Designing an antibody against a bacterial DUF4911 protein

The antibody Fv in this study covered a mostly helical surface of a bacterial DUF4911 domain-containing protein, where aromatic and aliphatic side chains lay beside several acidic ones. All structures and outcomes here came from computational predictions evaluated at the interface, and none was measured.

Target: MQRYFRVDRKNIAFLKFILEAYDGMAVMRTLGPHEGVVELMIAPDFERDVNEILDNLRGEFEVQPIDPPADIKEL

Starting Fv: VH: EVQLQQSGTVLARPGASVKMSCEASGYNFTRYYMHWLKKRPGQGLEWIGTIYPRNGDTSYNQRFKGKAKLTAVTSTSTAYMELSSLTNEDSAVYYCTRSLFPLFRALLFAYWGQGTTLTVSS VL: DIQMTQTTSSLSASLGDRVTISCRASQDIKDFLTWYQQKPDGTVKLLIYYAQILKSGVPSRFSGSGSGTDYSLTISNLEQEDVANYFCQQLYSSPATFGGGTKLEIK

Backbone model:
């Protein structure tokens, strides 16, 4: 399952560190490093857990859900 | 309101064992890692170990393997640390602390108990 | 183990001042640096993590900066409630290790 977010550029590395610290839960890649656009690939059984983590992060720094970028296929 | 309530001051003799507690409230006890730290006067803090209360999995600082044993009881939302073969070097304040994020093993100590003072004297 | 050093053990300043507390790591810790405040009554709060992210509920007069081996905590517009011991911690490499602390007092 794929989800897309805008985050402050300075927090991308830390967000990646958090989300990838769990074995097999999710993988994050940066699509727009200047714009702070990231893609999160969530393993099938971890969607609830990832949502809980993202909800907690919203209290700490901005993690704005967005629609899939129109130019994602040009990676 | 996350709260961690630790058990009271302990006086012990060398060679004994003690078990101290950390009762958690205000959050889902099974969703967050719990850590234990040691602070001796005039010295910095030391990380002792970590427990995941959901399944009891533990990891320890190598310096405390065999000294400390971490357990958790989910029905009472209480974490425990047992220290064995006590010496004067074990006299310290011990803290329990909860991780910042749910499910997150990394050592970010967001919420702290008030500390338990252990004094080991002959 | 990664050694964390706070060379200033105590610091005295006036209300309204800006103070800076330094922390140095024995190797690059890639911004995995956390700042804590321990009040005189013993209570401890996490202030800043990942060198610069302010924990929710912490006043914006606290800020963190630095990279590599050298990190700083800055407190602007110092208030009486800021009297505390401030210490850093790295989480880049296990085991987590801590600085010795810097006590801040108000003149």
């Amino acid at each position: 399952m794929q989800r897309y977010f805008r985050v402050d550029r300075k927090n991308i590395a830390f967000l990646k560190f958090i989300l990838e610290a769990y074995d097999g839960m999710a993988v994050m890649r940066t699509l727009g490093p200047h714009e702070g656009v990231v893609e999160l690939m969530i393993a099938p059984d971890f969607e609830r857990d990832v949502n809980e983590i993202l909800d907690n992060l919203r209290g700490e720094f901005e993690v704005q859900p967005i629609d899939p970028p129109a130019d994602i296929k040009e990676l | 309101e996350v709260q961690l309530q630790q058990s009271g001051t302990v006086l012990a003799r060398p060679g004994a064992s003690v078990k101290m507690s950390c009762e958690a409230s205000g959050y889902n006890f099974t969703r967050y890692y719990m850590h234990w730290l040691k602070k001796r006067p005039g010295q910095g803090l030391e990380w002792i170990g970590t427990i995941y209360p959901r399944n009891g999995d533990t990891s320890y600082n190598q310096r405390f393997k065999g000294k400390a044993k971490l357990t958790a009881v989910t029905s009472t939302s209480t974490a425990y640390m047992e220290l064995s073969s006590l010496t004067n070097e074990d006299s310290a304040v011990y803290y329990c602390t909860r991780s910042l994020f749910p499910l997150f093993r990394a050592l970010l100590f967001a919420y702290w108990g008030q500390g338990t003072t252990l004094t080991v004297s002959s | 183990d990664i050694q964390m050093t706070q060379t200033t053990s105590s610091l005295s300043a006036s209300l309204g001042d800006r103070v800076t507390i330094s922390c140095r790591a024995s190797q690059d810790i890639k911004d995995f640096l956390t700042w804590y405040q321990q009040k005189p009554d013993g209570t401890v709060k996490l202030l800043i993590y990942y060198a610069q992210i302010l924990k929710s509920g912490v006043p914006s007069r606290f800020s963190g900066s630095g990279s590599g081996t050298d990190y700083s905590l800055t407190i602007s517009n110092l208030e009486q409630e800021d009297v505390a011991n401030y210490f850093c911690q790295q989480l880049y490499s296990s085991p987590a290790t801590f600085g010795g602390g810097t006590k801040l007092e108000i003149k």

Residues are numbered sequentially along each chain, without a standard antibody scheme. Each design was built on and compared with the baseline, the best design up to that point.

Heavy-chain F101L + light-chain F32P ranked higher than the start and became the baseline. In CDR-H3, the smaller leucine kept target I18 and L57, left F14 and E60, and reached N56. The CDR-L1 proline lay against target F17, as phenylalanine had. Less bulk may have let the loops settle closer, though neither substitution was tested alone.

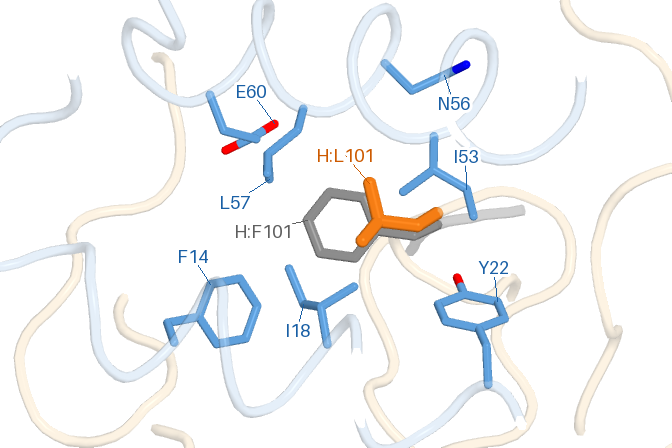
Heavy-chain F101L near target I18, N56 and L57, with the old side chain gray, the new one orange and target residues blue. The close-ups each come from a single predicted structure, whose polar contacts are dashed; the text counts only contacts that most of the models share.

Heavy-chain L100Y was predicted to weaken binding. The tyrosine retained target F14 and E60 and added L57, but heavy-chain P102 lost target I53 and heavy-chain L103 lost target D49. In this setting, the ring may have displaced the rest of CDR-H3.

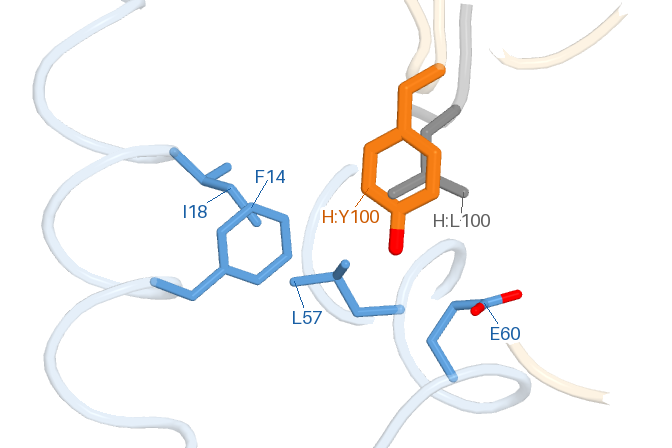
Heavy-chain L100Y with target F14, I18, L57 and E60.

Heavy-chain Y111V left the ranking essentially unchanged and was not kept. This CDR-H3 tyrosine had only grazed target E60, and valine made no lasting contact, suggesting a peripheral position.

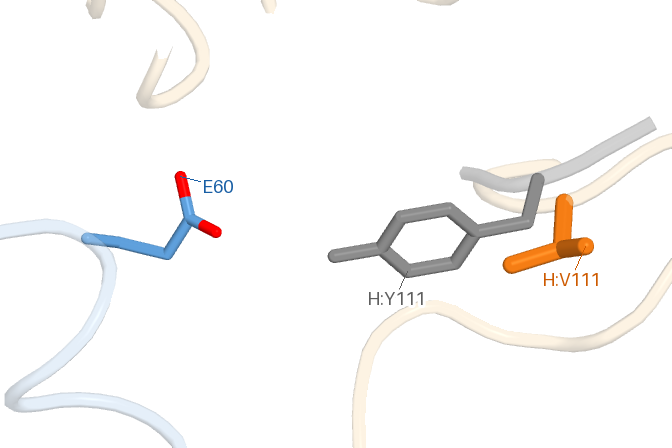
Heavy-chain Y111V with target E60.

Heavy-chain P102Y + light-chain S56N ranked lower. Tyrosine added hydrogen bonds to target D49 and N56 but gave up proline's packing against I53 and N56, while heavy-chain R31 lost its salt bridge to target E52. The CDR-L2 asparagine shifted its side-chain hydrogen bond from target E60 to the G59 backbone. The new polar contacts apparently did not repay the losses.

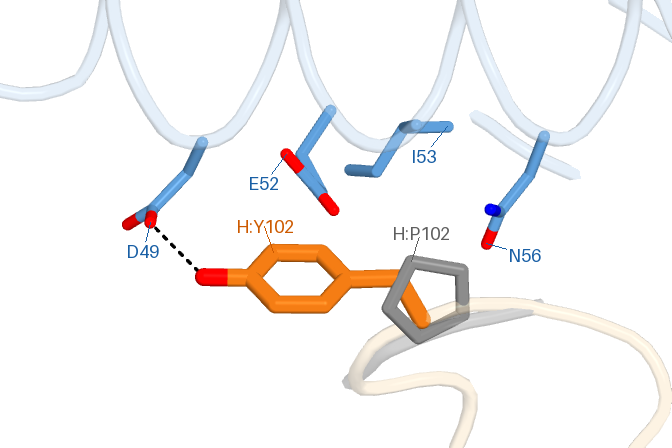
Heavy-chain P102Y with target D49, E52, I53 and N56.

Heavy-chain Y32W + light-chain Y50I was predicted to weaken binding. In CDR-H1, tryptophan rested against target N56 without tyrosine's hydrogen bond. In CDR-L2, isoleucine kept target F14 and F17 but no longer reached A13, and heavy-chain L108 lost target F14. Either substitution could have been responsible.

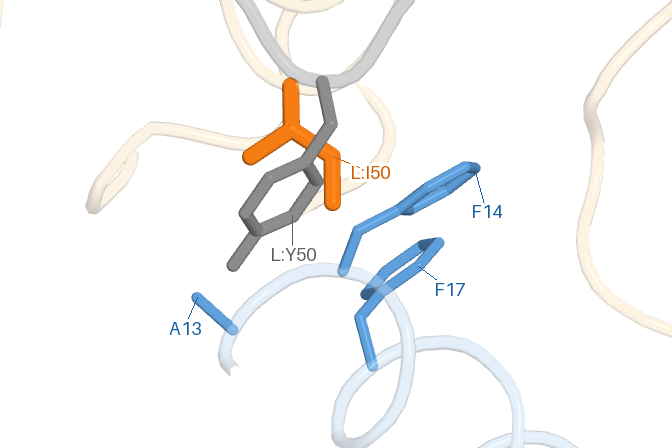
Light-chain Y50I with target A13, F14 and F17.

Heavy-chain F104M ranked higher and was carried forward. Phenylalanine had covered target I18, A21 and Y22, whereas methionine turned toward F14, and neighboring heavy-chain L103 gained target I53. A flexible hydrophobic side chain plausibly fitted this part of CDR-H3 more easily than a rigid ring.

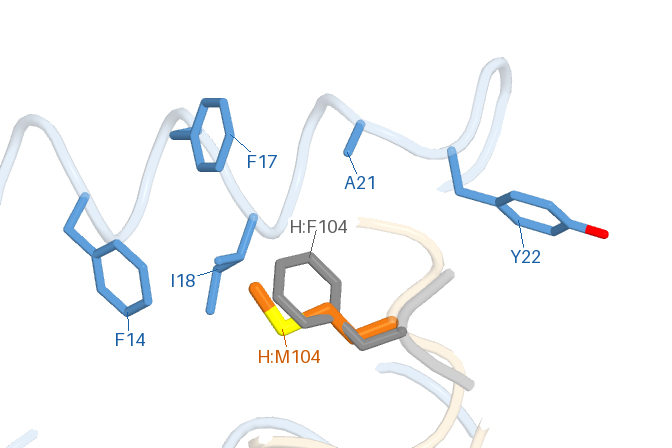
Heavy-chain F104M with target F14, I18, A21 and Y22.

Heavy-chain R31Q + light-chain Y50N ranked far lower. Neutral glutamine in CDR-H1 could not replace arginine's salt bridges to target D49 and E52. Asparagine held only target F14, leaving A13 and F17, so charge pairing and hydrophobic cover were lost together.

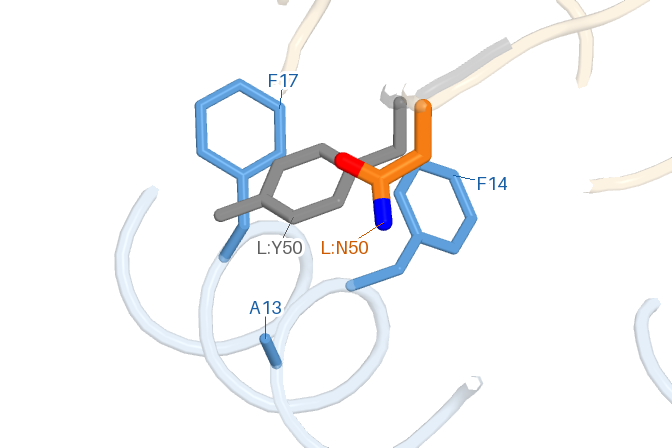
Light-chain Y50N with target A13, F14 and F17.

Heavy-chain A106L + light-chain Y49Q was predicted to strengthen binding, and both entered the baseline. The CDR-H3 alanine had scarcely reached target F17, while leucine packed against F17 and A21, and heavy-chain M104 picked up target Y22. The framework glutamine stayed on target F14 but lacked tyrosine's hydrogen bond to E60. Fuller hydrophobic packing was a plausible explanation, though no design separated the pair.

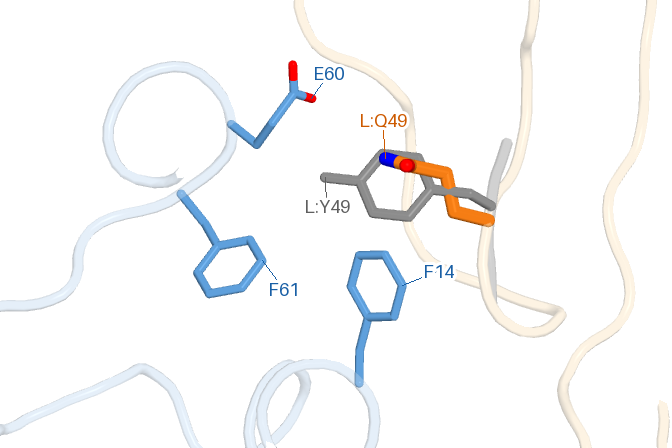
Light-chain Y49Q with target F14, E60 and F61.

Heavy-chain R31I + light-chain L91M ranked lower. The CDR-L3 methionine met target F17 just as leucine had, but isoleucine only brushed E52 and formed no salt bridge with it or D49. The missing positive charge was the likelier cause.

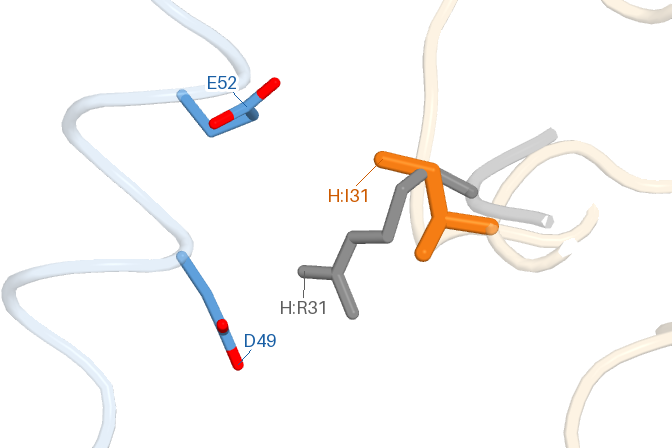
Heavy-chain R31I with target D49 and E52.

Heavy-chain Y111S + light-chain Y50F + light-chain S56G was predicted to weaken binding sharply. Heavy-chain position 111 stayed clear of the target, and phenylalanine preserved tyrosine's packing on target A13, F14 and F17. Glycine kept only the backbone hydrogen bond to target E60. These modest contact changes did not readily explain so large a drop.

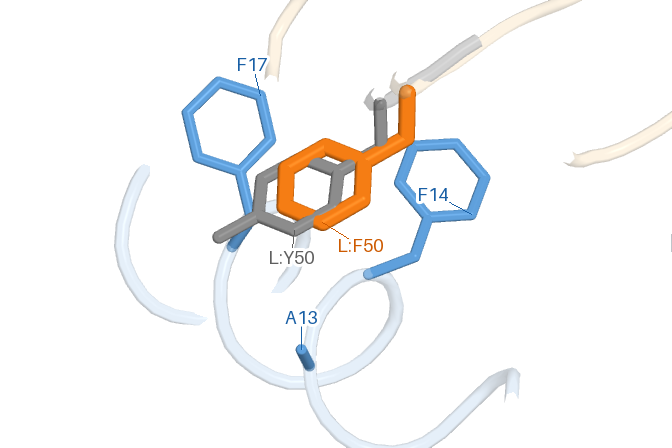
Light-chain Y50F with target A13, F14 and F17.

Heavy-chain L100G + light-chain Y50I ranked much lower. Glycine abandoned leucine's contact with target E60 and may have made CDR-H3 floppier. Isoleucine again missed target A13, and heavy-chain L108 again lost target F14, hinting that the light-chain ring helped organize that patch.

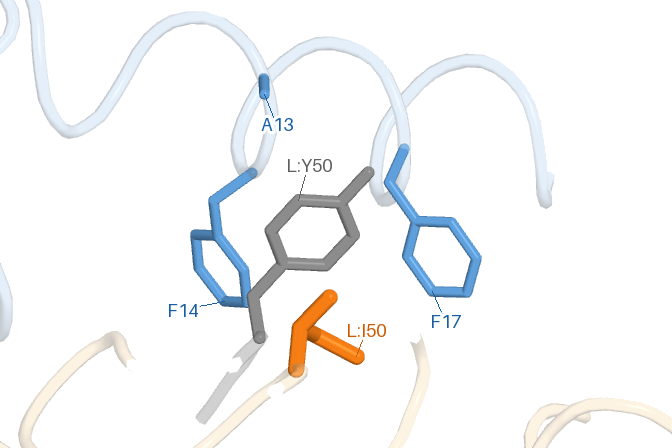
Light-chain Y50I with target A13, F14 and F17.

Heavy-chain L100Y + light-chain K55R + light-chain L91Y ranked higher and became the baseline. The heavy-chain tyrosine added target F14 to its E60 contact, and heavy-chain L106 gained target I18. The CDR-L2 arginine maintained lysine's salt bridge to target E60, although light-chain S56 lost its hydrogen bonds there. The light-chain tyrosine stayed on target F17. Since L100Y alone had ranked lower earlier, either its surroundings now suited it or its partners outweighed its cost.

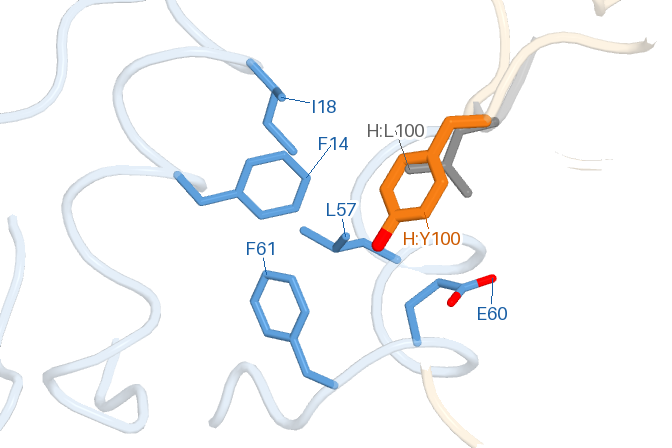
Heavy-chain L100Y with target F14, L57, E60 and F61.

Heavy-chain S99V + light-chain Q52S was predicted to weaken binding greatly. Neither position held a persistent target contact before or after, so direct contacts offered no explanation. Branched valine at the base of CDR-H3 may have altered the loop's shape, as heavy-chain L101 took over target I18 from heavy-chain L106.

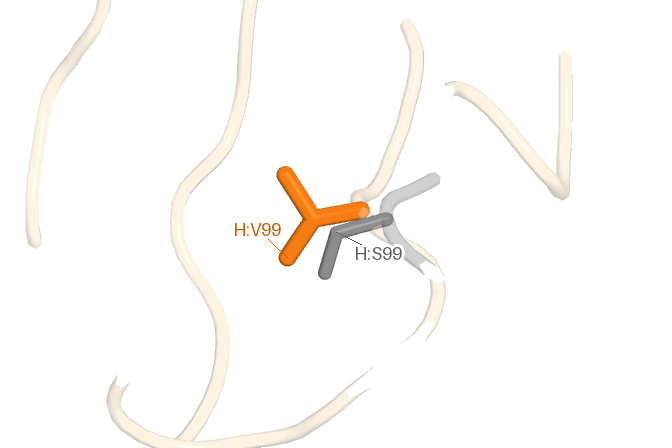
Heavy-chain S99V, with no target residue close enough to draw.

Heavy-chain L101V + heavy-chain P102T ranked far lower. Leucine had rested on target N56 and L57, and proline on E52, I53 and N56, with a backbone hydrogen bond to Y22. Neither replacement engaged the target steadily, and the Fv adopted a different pose, suggesting that this stretch anchored it.

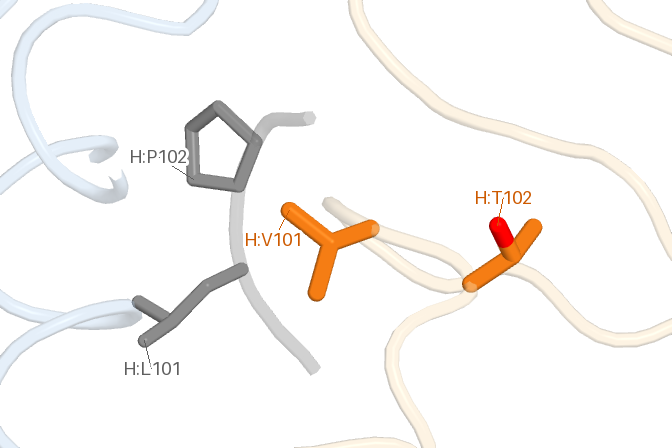
Heavy-chain L101V + P102T, with the old binder overlaid on the new pose and no target residue close enough to draw.

A much lower ranking followed heavy-chain L103Y + heavy-chain Y111E + light-chain S56H. Tyrosine traded leucine's packing on target Y22 and D49 for packing and a hydrogen bond at E52, and heavy-chain R31 lost its salt bridge to target D49. Glutamate made no stable contact, while histidine remained at target E60. The larger ring may have crowded the acidic patch.

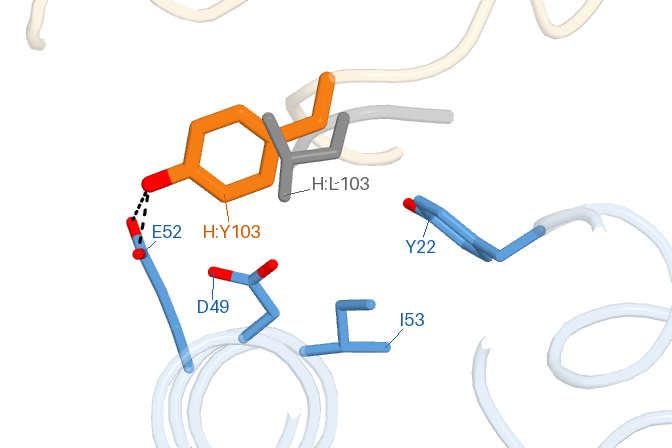
Heavy-chain L103Y with target Y22, D49, E52 and I53.

Heavy-chain L103F + light-chain Y50E also ranked far lower. The complex could not be placed reliably, so the new contacts were unknown. A ring replacing leucine beside target Y22, or a negative charge facing target F14 and F17, could each have been disruptive.

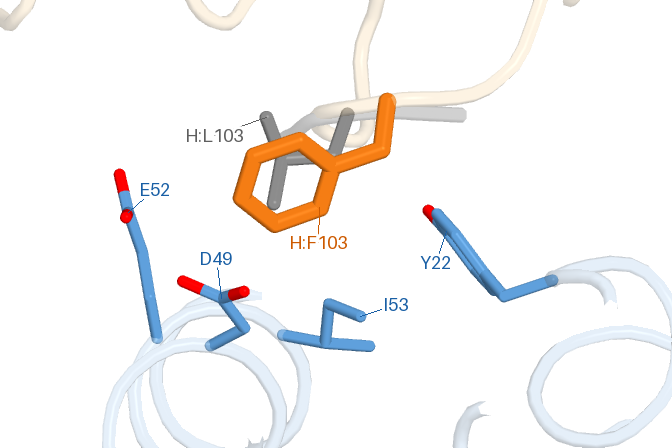
Heavy-chain L103F with target Y22, D49, E52 and I53.

Heavy-chain R31P + heavy-chain M104A was predicted to weaken binding substantially. Proline forfeited the salt bridges to target D49 and E52. Alanine kept target Y22 but fell short of I18, and heavy-chain L106 lost target F17 and I18, so the hydrophobic center appeared to loosen too.

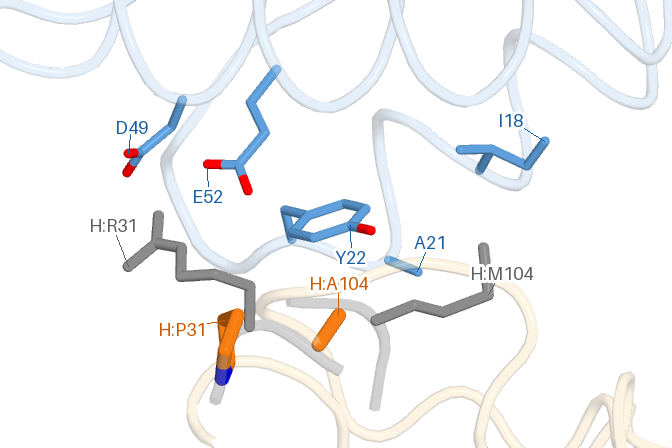
Heavy-chain R31P + M104A with target I18, Y22, D49 and E52.

Heavy-chain L101I + light-chain Y50R ranked far lower. The pose shifted, with isoleucine meeting target A21 instead of N56 and L57. Arginine kept none of tyrosine's hold on target A13, F14 and F17, probably because its charge suited that nonpolar surface poorly, although isoleucine's branching could also have mattered.

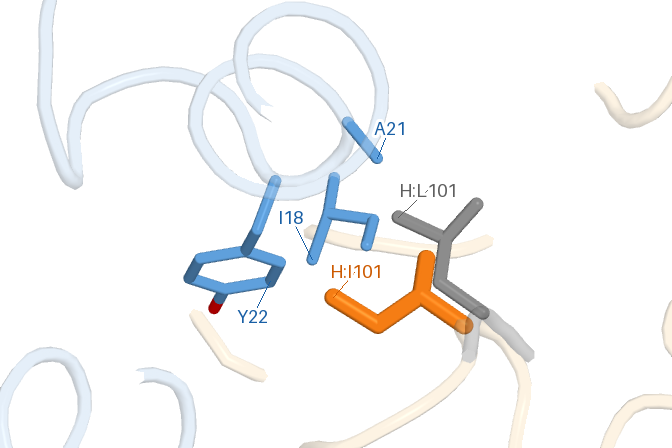
Heavy-chain L101I with target I18, A21 and Y22, the old binder overlaid on the new pose.

The best design overall combined heavy-chain L100Y + F101L + F104M + A106L with light-chain F32P + Y49Q + K55R + L91Y. It ranked far higher than the start, and its interface was predicted with confidence.

Final Fv: VH: EVQLQQSGTVLARPGASVKMSCEASGYNFTRYYMHWLKKRPGQGLEWIGTIYPRNGDTSYNQRFKGKAKLTAVTSTSTAYMELSSLTNEDSAVYYCTRSYLPLMRLLLFAYWGQGTTLTVSS VL: DIQMTQTTSSLSASLGDRVTISCRASQDIKDPLTWYQQKPDGTVKLLIQYAQILRSGVPSRFSGSGSGTDYSLTISNLEQEDVANYFCQQYYSSPATFGGGTKLEIK

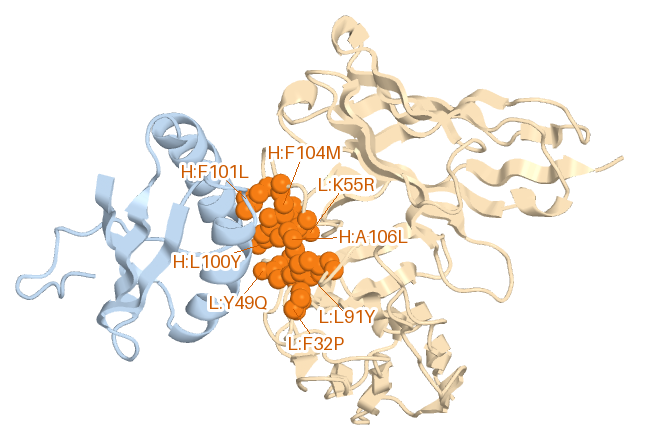
The final complex, with the target pale blue, the binder pale orange and side chains that differ from the start as orange spheres.

The predictions favored hydrophobic cover over target F14, F17, I18, A21 and Y22, flanked by positive charges. Medium-sized nonpolar side chains at heavy-chain M104, L106 and L108 supplied much of that cover, with aromatic rings at heavy-chain Y100 and light-chain Y50 and Y91, and a compact light-chain P32. Heavy-chain L101, P102 and L103 fitted the adjoining surface around target Y22, I53, N56 and L57, where heavy-chain Y32 added a hydrogen bond. At the edges, heavy-chain R31 paired with target D49 and E52, and light-chain R55 with target E60.

The predictions disfavored removing the charge at heavy-chain 31, replacing light-chain Y50, putting rings at heavy-chain 102 or 103, or using valine or isoleucine at heavy-chain 101. Those substitutions always came with others, so they are cautions rather than isolated effects. Overall, the favored binder filled the hydrophobic center without crowding CDR-H3 and kept a basic side chain at each acidic edge.